# Reshaping a minibinder's interface with a SET domain protein

The target was a SET domain-containing protein from Adineta steineri.

Target sequence: MHHRILMLIHYTCFFLLSCTDCKDNNNISSNVKFGYKSVYIRDAQGLGVFARRFIESRSYFGPYGGDKRNTHLIEEASDYSWQVPDKSGNIMYYIDGGEPNKSNWLRFVNCPNTVSQENLISFVYHGDIFYLAIRNITVGEELLVYYGHNYAKKLGVDTTQFR

Starting binder sequence: MTKEELKIYKKYLKEAIKLIKELIKKGEKDVLLIPGYQMNGGYPEFYVYMVSKEKLLRASGDTLIEALENMIEKLKEELKK

Folding the sequences together gives this model.
């Protein structure tokens, strides 16, 4: 009982509350794709990640590649770092994708300027950062994940839309 | 979290799930309730998302409890529609 509640708080916030249409043959886990093959990187005005094929809503990408670093080194974190909390909401560590040879293609996913552009959100699962598609993404659309209020504000984004 | 804070968080999580079940009765499909986090911006900020086939609700706070409380208010507003 206690373990079940803690897992819900810590690892998921992933629960499918209306699963009357979930069948083993429709197997959501077998349709979830985590991979480089769904995207391409283009350098137009800076690097960005774009859909190579149709990406349906609820597709997953990850984990975000990088070094897991202790929080007392947070002052040394690059701009490519995601904070990872424990079940109590304290930051356990951060995942620093600043070293290209220790990161992956997710480091090139940019932040949207408006909610209409946003098509990904980030989430923590088993201590790693993943991205979730929150709508269908068509071929050629840029993948855009909201970085959070504080960092998006540094980028000049009007964050009031994301509240 | 302290023991008291965890008790409050569990209470709010149960309330959020109850409200989401009401949205499902009204036709909402495949609902996820997800905490979100930020890129390194110094000061921590917490998010809670409700994601369904057609809808995204988001809330934020200085703590996960506050973000969840703000999500509960948005779920109540959504049920009034």
């Amino acid at each position: 009982m206690h373990h079940r509640i803690l897992m819900l708080i810590h690892y998921t916030c992933f629960f499918l509350l209306s699963c009357t249409d979930c069948k083993d043959n429709n197997n959501i886990s077998s349709n979830v794709k985590f991979g480089y093959k769904s995207v391409y990187i283009r350098d137009a005005q800076g690097l960005g990640v774009f859909a190579r094929r149709f990406i349906e809503s609820r597709s997953y990408f990850g984990p975000y590649g990088g070094d897991k670093r202790n929080t007392h080194l947070i002052e040394e974190a690059s701009d490519y770092s995601w904070q990872v909390p424990d079940k109590s909401g304290n930051i356990m560590y951060y995942i620093d994708g600043g070293e290209p040879n220790k990161s992956n293609w997710l480091r090139f996913v940019n932040c949207p300027n408006t909610v209409s552009q946003e098509n990904l959100i980030s989430f923590v699962y088993h201590g790693d950062i993943f991205y979730l598609a929150i709508r269908n993404i068509t071929v050629g659309e840029e993948l855009l994940v909201y970085y959070g209020h504080n960092y998006a504000k540094k980028l000049g984004v009007d964050t009031t839309q994301f509240r | 979290m302290t023991k008291e804070e965890l008790k409050i968080y569990k209470k709010y999580l149960k309330e959020a799930i109850k409200l989401i079940k009401e949205l499902i009765k009204k036709g909402e499909k495949d609902v996820l309730l997800i905490p979100g986090y930020q890129m390194n911006g110094g000061y921590p900020e917490f998010y809670v998302y409700m994601v369904s086939k057609e809808k995204l609700l988001r809330a934020s706070g200085d703590t996960l409890i506050e973000a969840l409380e703000n999500m509960i208010e948005k779920l109540k507003e959504e049920l009034k529609k």

All structures and binding outcomes here were computed predictions, with no affinity measurements behind them.

## The first strand

The first step changed binder leucine 32 to arginine, isoleucine 34 to alanine and isoleucine 24 to leucine, and was predicted to diminish binding greatly. Leu32 had rested against target Arg58 and Ile34 against target Phe123, while helical Ile24 had no consistent partner. The variant could not be placed reliably, so charge repulsion and lost hydrophobic contact were only plausible causes. The starting sequence remained the working design.

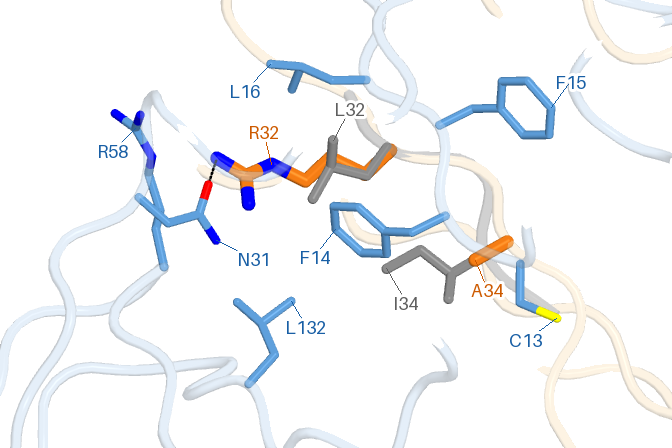
Leucine 32 to arginine and isoleucine 34 to alanine near target Phe14 and Arg58, with old side chains gray, new ones orange and target residues blue. These views use one predicted model apiece and draw its polar contacts as dashes; the discussion ignores those that don't recur across predictions.

## The central loop and its flanks

Changing tyrosine 37 to leucine and arginine 58 to histidine was predicted to boost binding, and both entered the working design. In the loop, Tyr37 had touched target Pro85 and Val124; leucine also nestled against Trp82, Ser122, Phe123 and Ile129, suggesting a better fit to this largely hydrophobic pocket. On the third strand, His58 replaced a salt bridge to target Glu118 with a hydrogen bond. Neither substitution was tested alone.

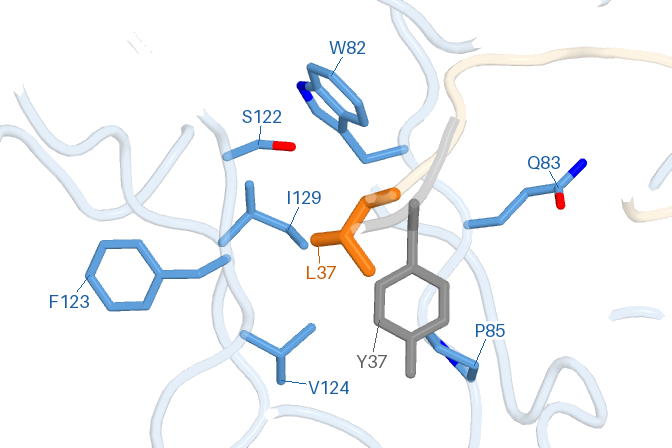
Tyrosine 37 to leucine among target Trp82, Phe123, Val124 and Ile129.

With asparagine 40 to tryptophan, the design was expected to be a stronger binder, and the substitution was kept. A hydrogen bond to target Ala77 disappeared, but backbone pairing with Ser81 survived. The large ring lay against target Ile74, Ala77 and Gln83, probably burying more surface.

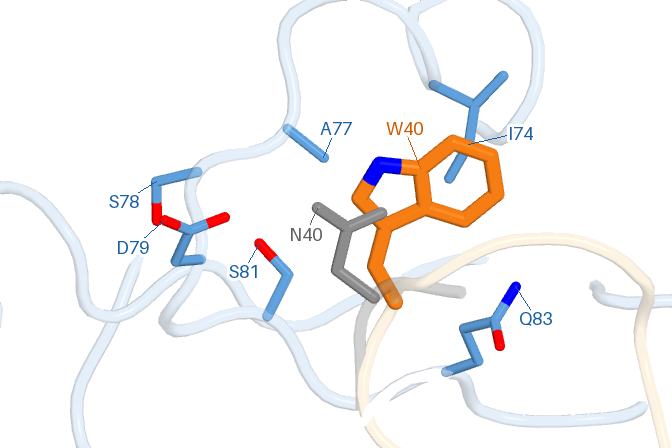
Asparagine 40 to tryptophan beside target Ile74, Ala77 and Gln83.

Glutamine 38 to serine left predicted binding essentially unchanged and was not adopted. Both residues hydrogen-bonded to target Gln83 through backbone and side chain, so a short polar group apparently sufficed.

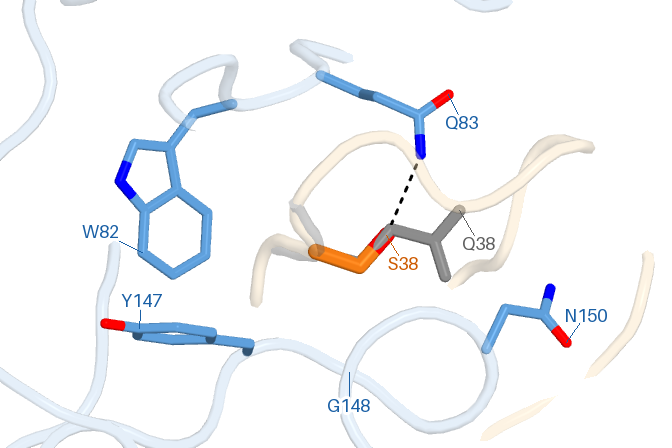
Glutamine 38 to serine beside target Gln83.

The next step combined aspartate 30 to asparagine, tryptophan 40 to phenylalanine and phenylalanine 46 to aspartate. It was predicted to diminish binding and was dropped. Phe40 lacked tryptophan's side-chain contacts, and Asp46 gave up target Pro85 and Gly89; either loss could have mattered. Asn30 kept the backbone bond to target Arg58.

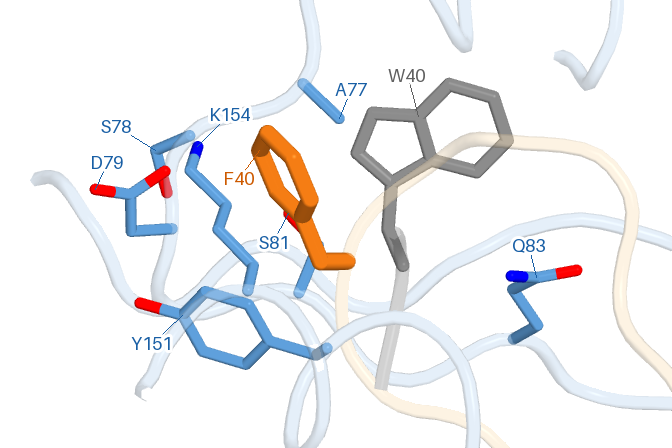
Tryptophan 40 to phenylalanine near target Ala77, Ser81 and Gln83.

Tyrosine 9 to asparagine, leucine 37 to phenylalanine and glutamine 38 to methionine were together expected to give a far weaker binder, and none was kept. Phe37 met target Pro85 instead of the pocket, and Met38 lost the bonds to target Gln83. These losses seemed more important than the faint contact between binder Tyr9 and target Cys13 and Phe14.

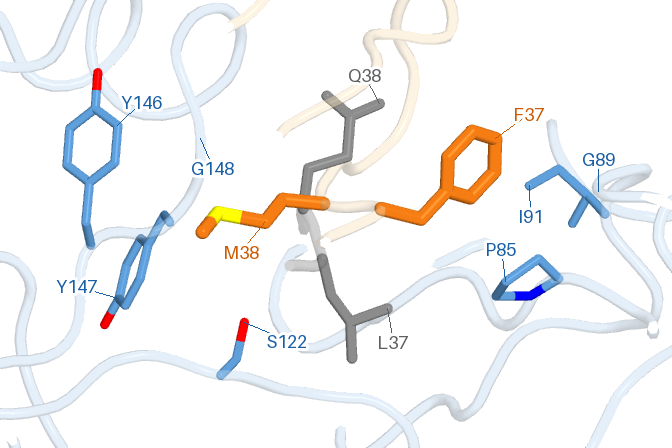
Leucine 37 to phenylalanine and glutamine 38 to methionine near target Pro85 and Tyr147.

Leucine 33 to valine alone was predicted to diminish binding sharply and was rejected. On the first strand, Leu33 had leaned on target Phe14. The shorter, beta-branched valine may have fitted poorly there, but no dependable complex emerged to confirm this.

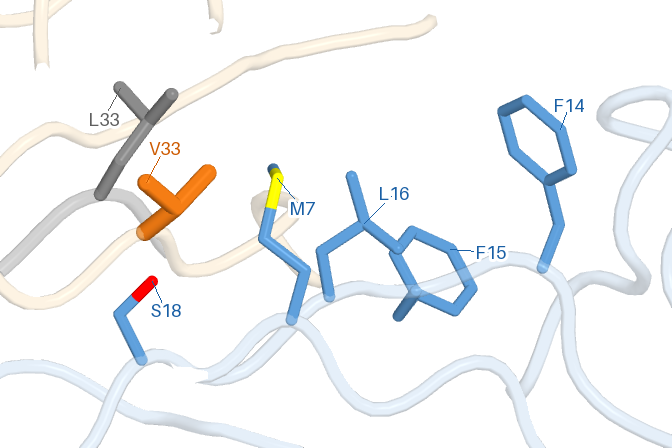
Leucine 33 to valine near target Phe14 and Phe15.

After leucine 37 to tyrosine, methionine 39 to phenylalanine and tryptophan 40 to aspartate, a much weaker binder was expected, so the working design stood. Flexible Met39 had fitted among target Tyr80, Ser81, Trp82, Tyr147 and Tyr151, where a rigid ring might clash. The variant's placement was uncertain, however, and no single substitution could be blamed.

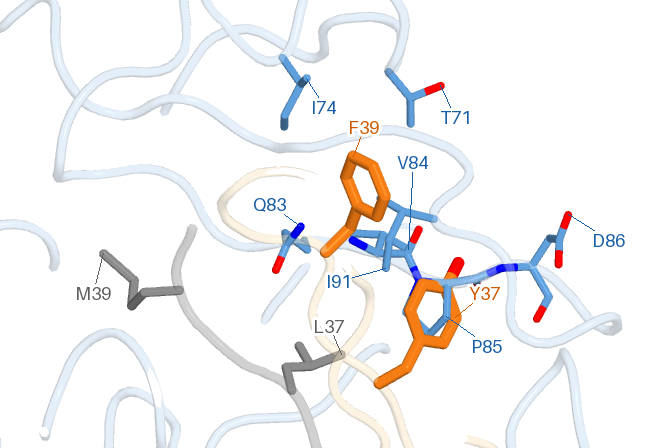
Leucine 37 to tyrosine and methionine 39 to phenylalanine, overlaid on the earlier pose near target Gln83 and Pro85.

## The sheet facing target Ile134

Leucine 56 to phenylalanine was predicted to diminish binding greatly and was discarded. Leucine had touched target Ile134; the ring reached Ile121 as well, but the binder shifted, separating its Ile34 from target Phe123 and its Leu37 from target Trp82. Extra local bulk apparently cost contacts elsewhere.

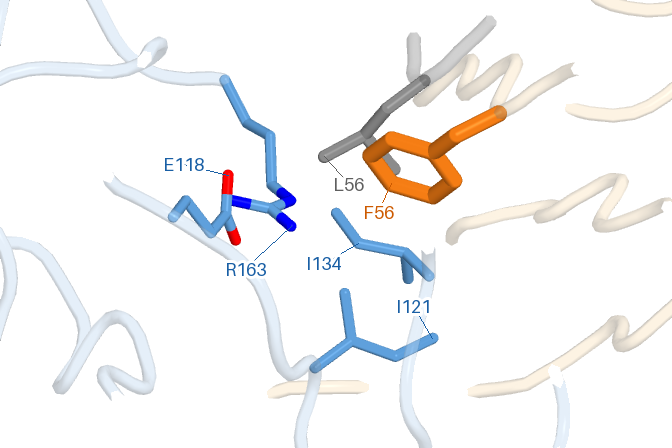
Leucine 56 to phenylalanine beside target Ile121 and Ile134.

A variant with proline 35 to histidine, valine 51 to threonine and histidine 58 to arginine was expected to be a far weaker binder and was set aside. The binder moved, His35 met target His10 instead of Phe14, and Thr51 lost valine's hydrophobic contact with target Ile134. The restored salt bridge to target Glu118 evidently could not compensate.

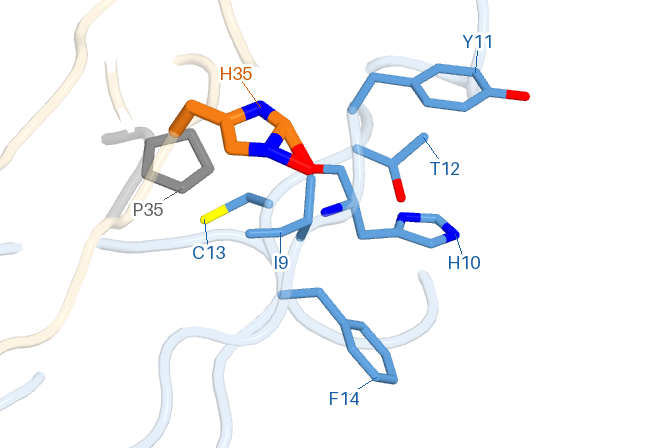
Proline 35 to histidine near target His10 and Phe14.

Changing serine 52 to leucine was predicted to diminish binding severely, so serine stayed. It had only grazed target Arg58 and Ile134, and leucine found no lasting partner. The binder shifted, and its Asp30 and Leu32 lost contact with target Arg58, although the local contacts did not explain why.

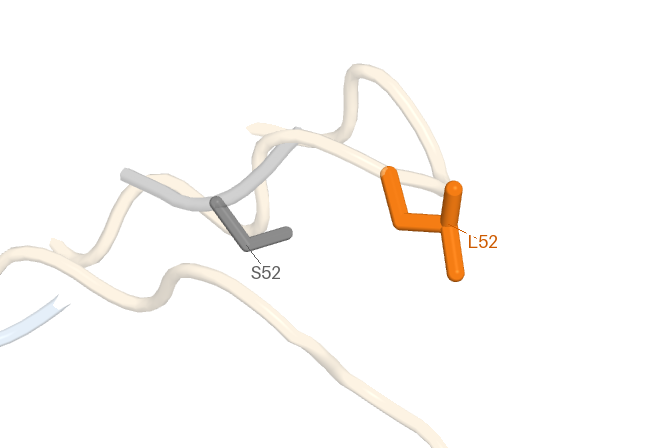
Serine 52 to leucine, with the old binder overlaid on the new pose.

## Around target Gln83 and Asn150

Glutamine 38 to tryptophan was expected to yield a weaker binder and was not kept. Backbone pairing with target Gln83 persisted, and the ring lay against Gln83, Pro85 and Ile91, but the side-chain hydrogen bond vanished. Added surface seemed a poor exchange for that bond.

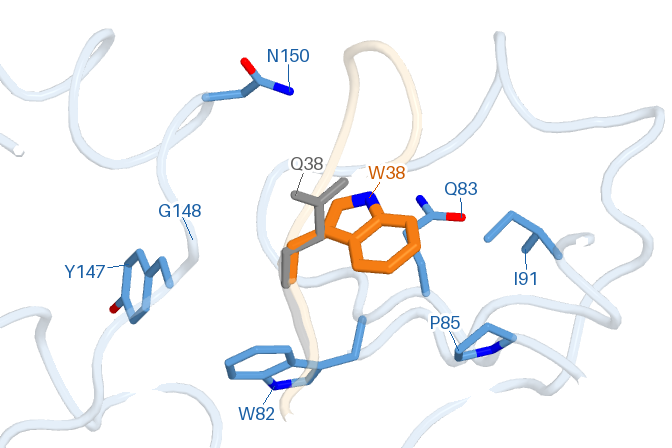
Glutamine 38 to tryptophan beside target Gln83, Pro85 and Ile91.

Together, lysine 29 to tyrosine, leucine 37 to glutamine and tryptophan 40 to tyrosine were predicted to diminish binding greatly and were dropped. No trustworthy pose was found. Lys29 had merely brushed target Arg58, so likelier causes were a polar amide in the hydrophobic pocket and the removal of tryptophan.

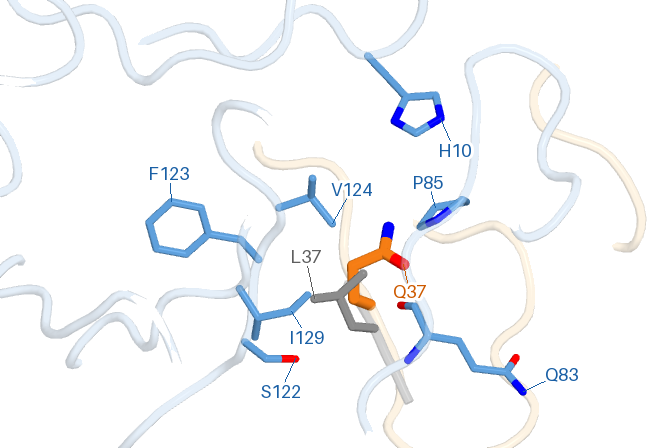
Leucine 37 to glutamine near target Phe123, Val124 and Ile129.

With glycine 42 to lysine, a weaker binder was expected, and glycine was retained. Both residues only skimmed target Asn150, but binder Pro44 lost target Ile91 and binder Ile34 lost target Phe123. The loop may have needed glycine's backbone freedom.

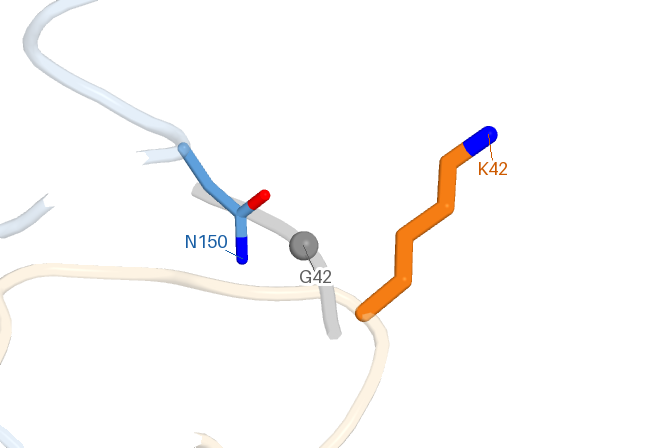
Glycine 42 to lysine near target Asn150.

The following step joined glutamine 38 to serine, tryptophan 40 to asparagine and histidine 58 to arginine. It was predicted to boost binding and became the working design. Ser38 preserved the bonds to target Gln83, while Asn40 held target Ser81 and touched Tyr94. Binder Arg58 regained its salt bridge to target Glu118 and lay against Tyr146 and Phe162, and binder Glu45 gained hydrogen bonds to the target backbone at His149 and Asn150. Serine alone had been neutral and tryptophan had outperformed asparagine, so the gain plausibly came from arginine or from the combination.

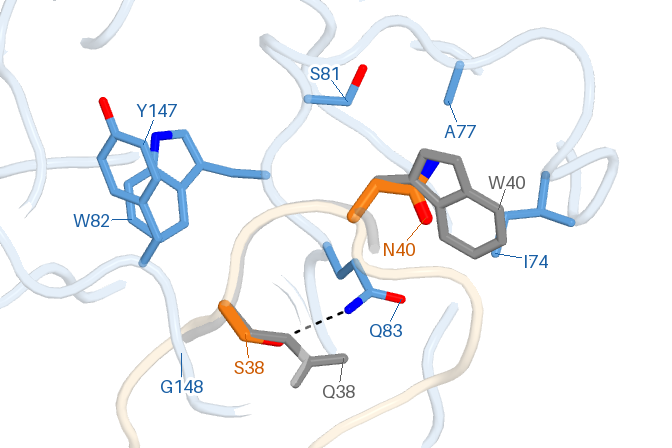
Tryptophan 40 to asparagine and glutamine 38 to serine beside target Ser81 and Gln83.

Serine 38 to threonine with serine 52 to glycine was predicted to diminish binding, and both serines stayed. Thr38 kept the bonds to target Gln83 and added contact with Gly148, while Gly52 remained peripheral. Binder Phe46 and Tyr47 lost packing against target Ile91 and His149, respectively, but the responsible substitution was unclear.

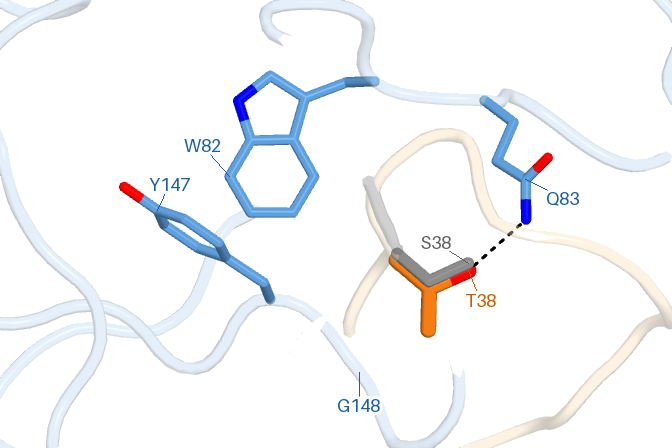
Serine 38 to threonine near target Gln83 and Gly148.

## The strands on either side of the loop

Pairing leucine 32 to alanine with tyrosine 47 to phenylalanine was expected to produce a much weaker binder, and neither was adopted. Leu32 had sat against target Phe14, Leu16 and Arg58, a patch that alanine scarcely reached. Phe47, lacking a hydroxyl, lost the hydrogen bond to the backbone of target His149. Either loss could have loosened the interface.

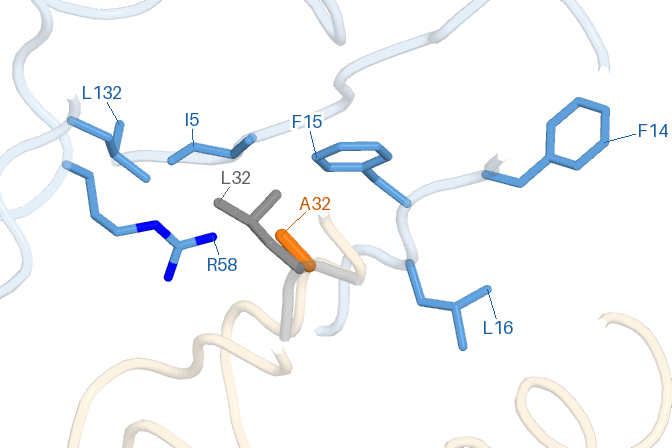
Leucine 32 to alanine near target Phe14, Leu16 and Arg58.

Serine 38 to isoleucine, glycine 41 to leucine and tyrosine 47 to threonine were jointly predicted to diminish binding sharply and were rejected. Ile38 lost the bonds to target Gln83, Leu41 made only glancing contacts, and Thr47 no longer reached target Gly148 or His149. The binder shifted, perhaps because these anchors were gone.

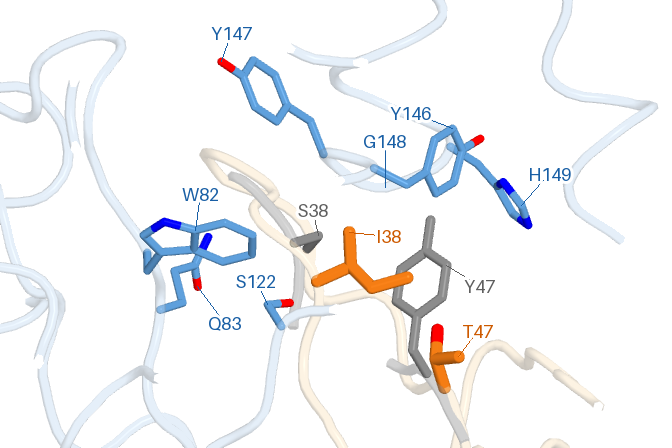
Serine 38 to isoleucine and tyrosine 47 to threonine near target Gln83, Gly148 and His149.

## The whole interface

The best design overall was: MTKEELKIYKKYLKEAIKLIKELIKKGEKDVLLIPGLSMNGGYPEFYVYMVSKEKLLRASGDTLIEALENMIEKLKEELKK

It was expected to be a far stronger binder than the start. Positions 40 and 58 had reverted, leaving only tyrosine 37 to leucine and glutamine 38 to serine. Leucine was the likelier main contributor, since serine alone had made little difference in an intermediate design.

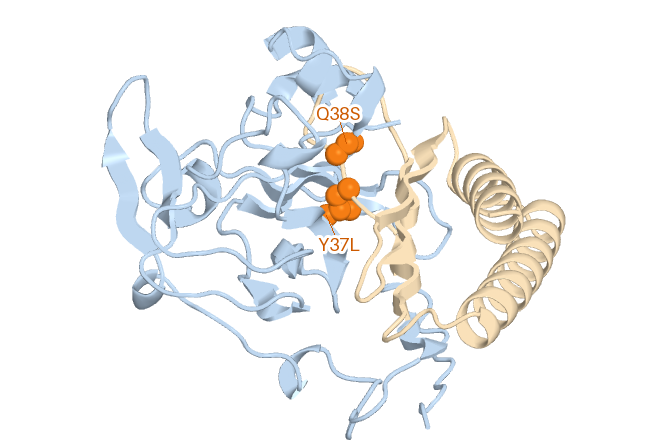
The final complex, with the target pale blue, the binder pale orange and the changed side chains, Leu37 and Ser38, as orange spheres.

The predictions favored a binder loop with leucine at 37 in the target's hydrophobic pocket, a polar serine at 38 bonded to target Gln83, and methionine at 39 among the target's aromatic rings. Position 40 paired with the backbone of target Ser81 and suited tryptophan or asparagine, depending on context. On the strands, they favored hydrophobic Leu32, Leu33, Ile34 and Leu56, aromatic Phe46, Tyr47 with its hydroxyl toward target His149, and arginine at 58 opposite target Glu118, though several of these preferences rested on combined substitutions.

Single substitutions argued against valine at 33, tryptophan at 38, lysine at 42, leucine at 52 and phenylalanine at 56. Combined ones cast doubt on aromatic or polar residues at 37. Larger side chains were disfavored wherever they cost an existing anchor or moved the binder out of position.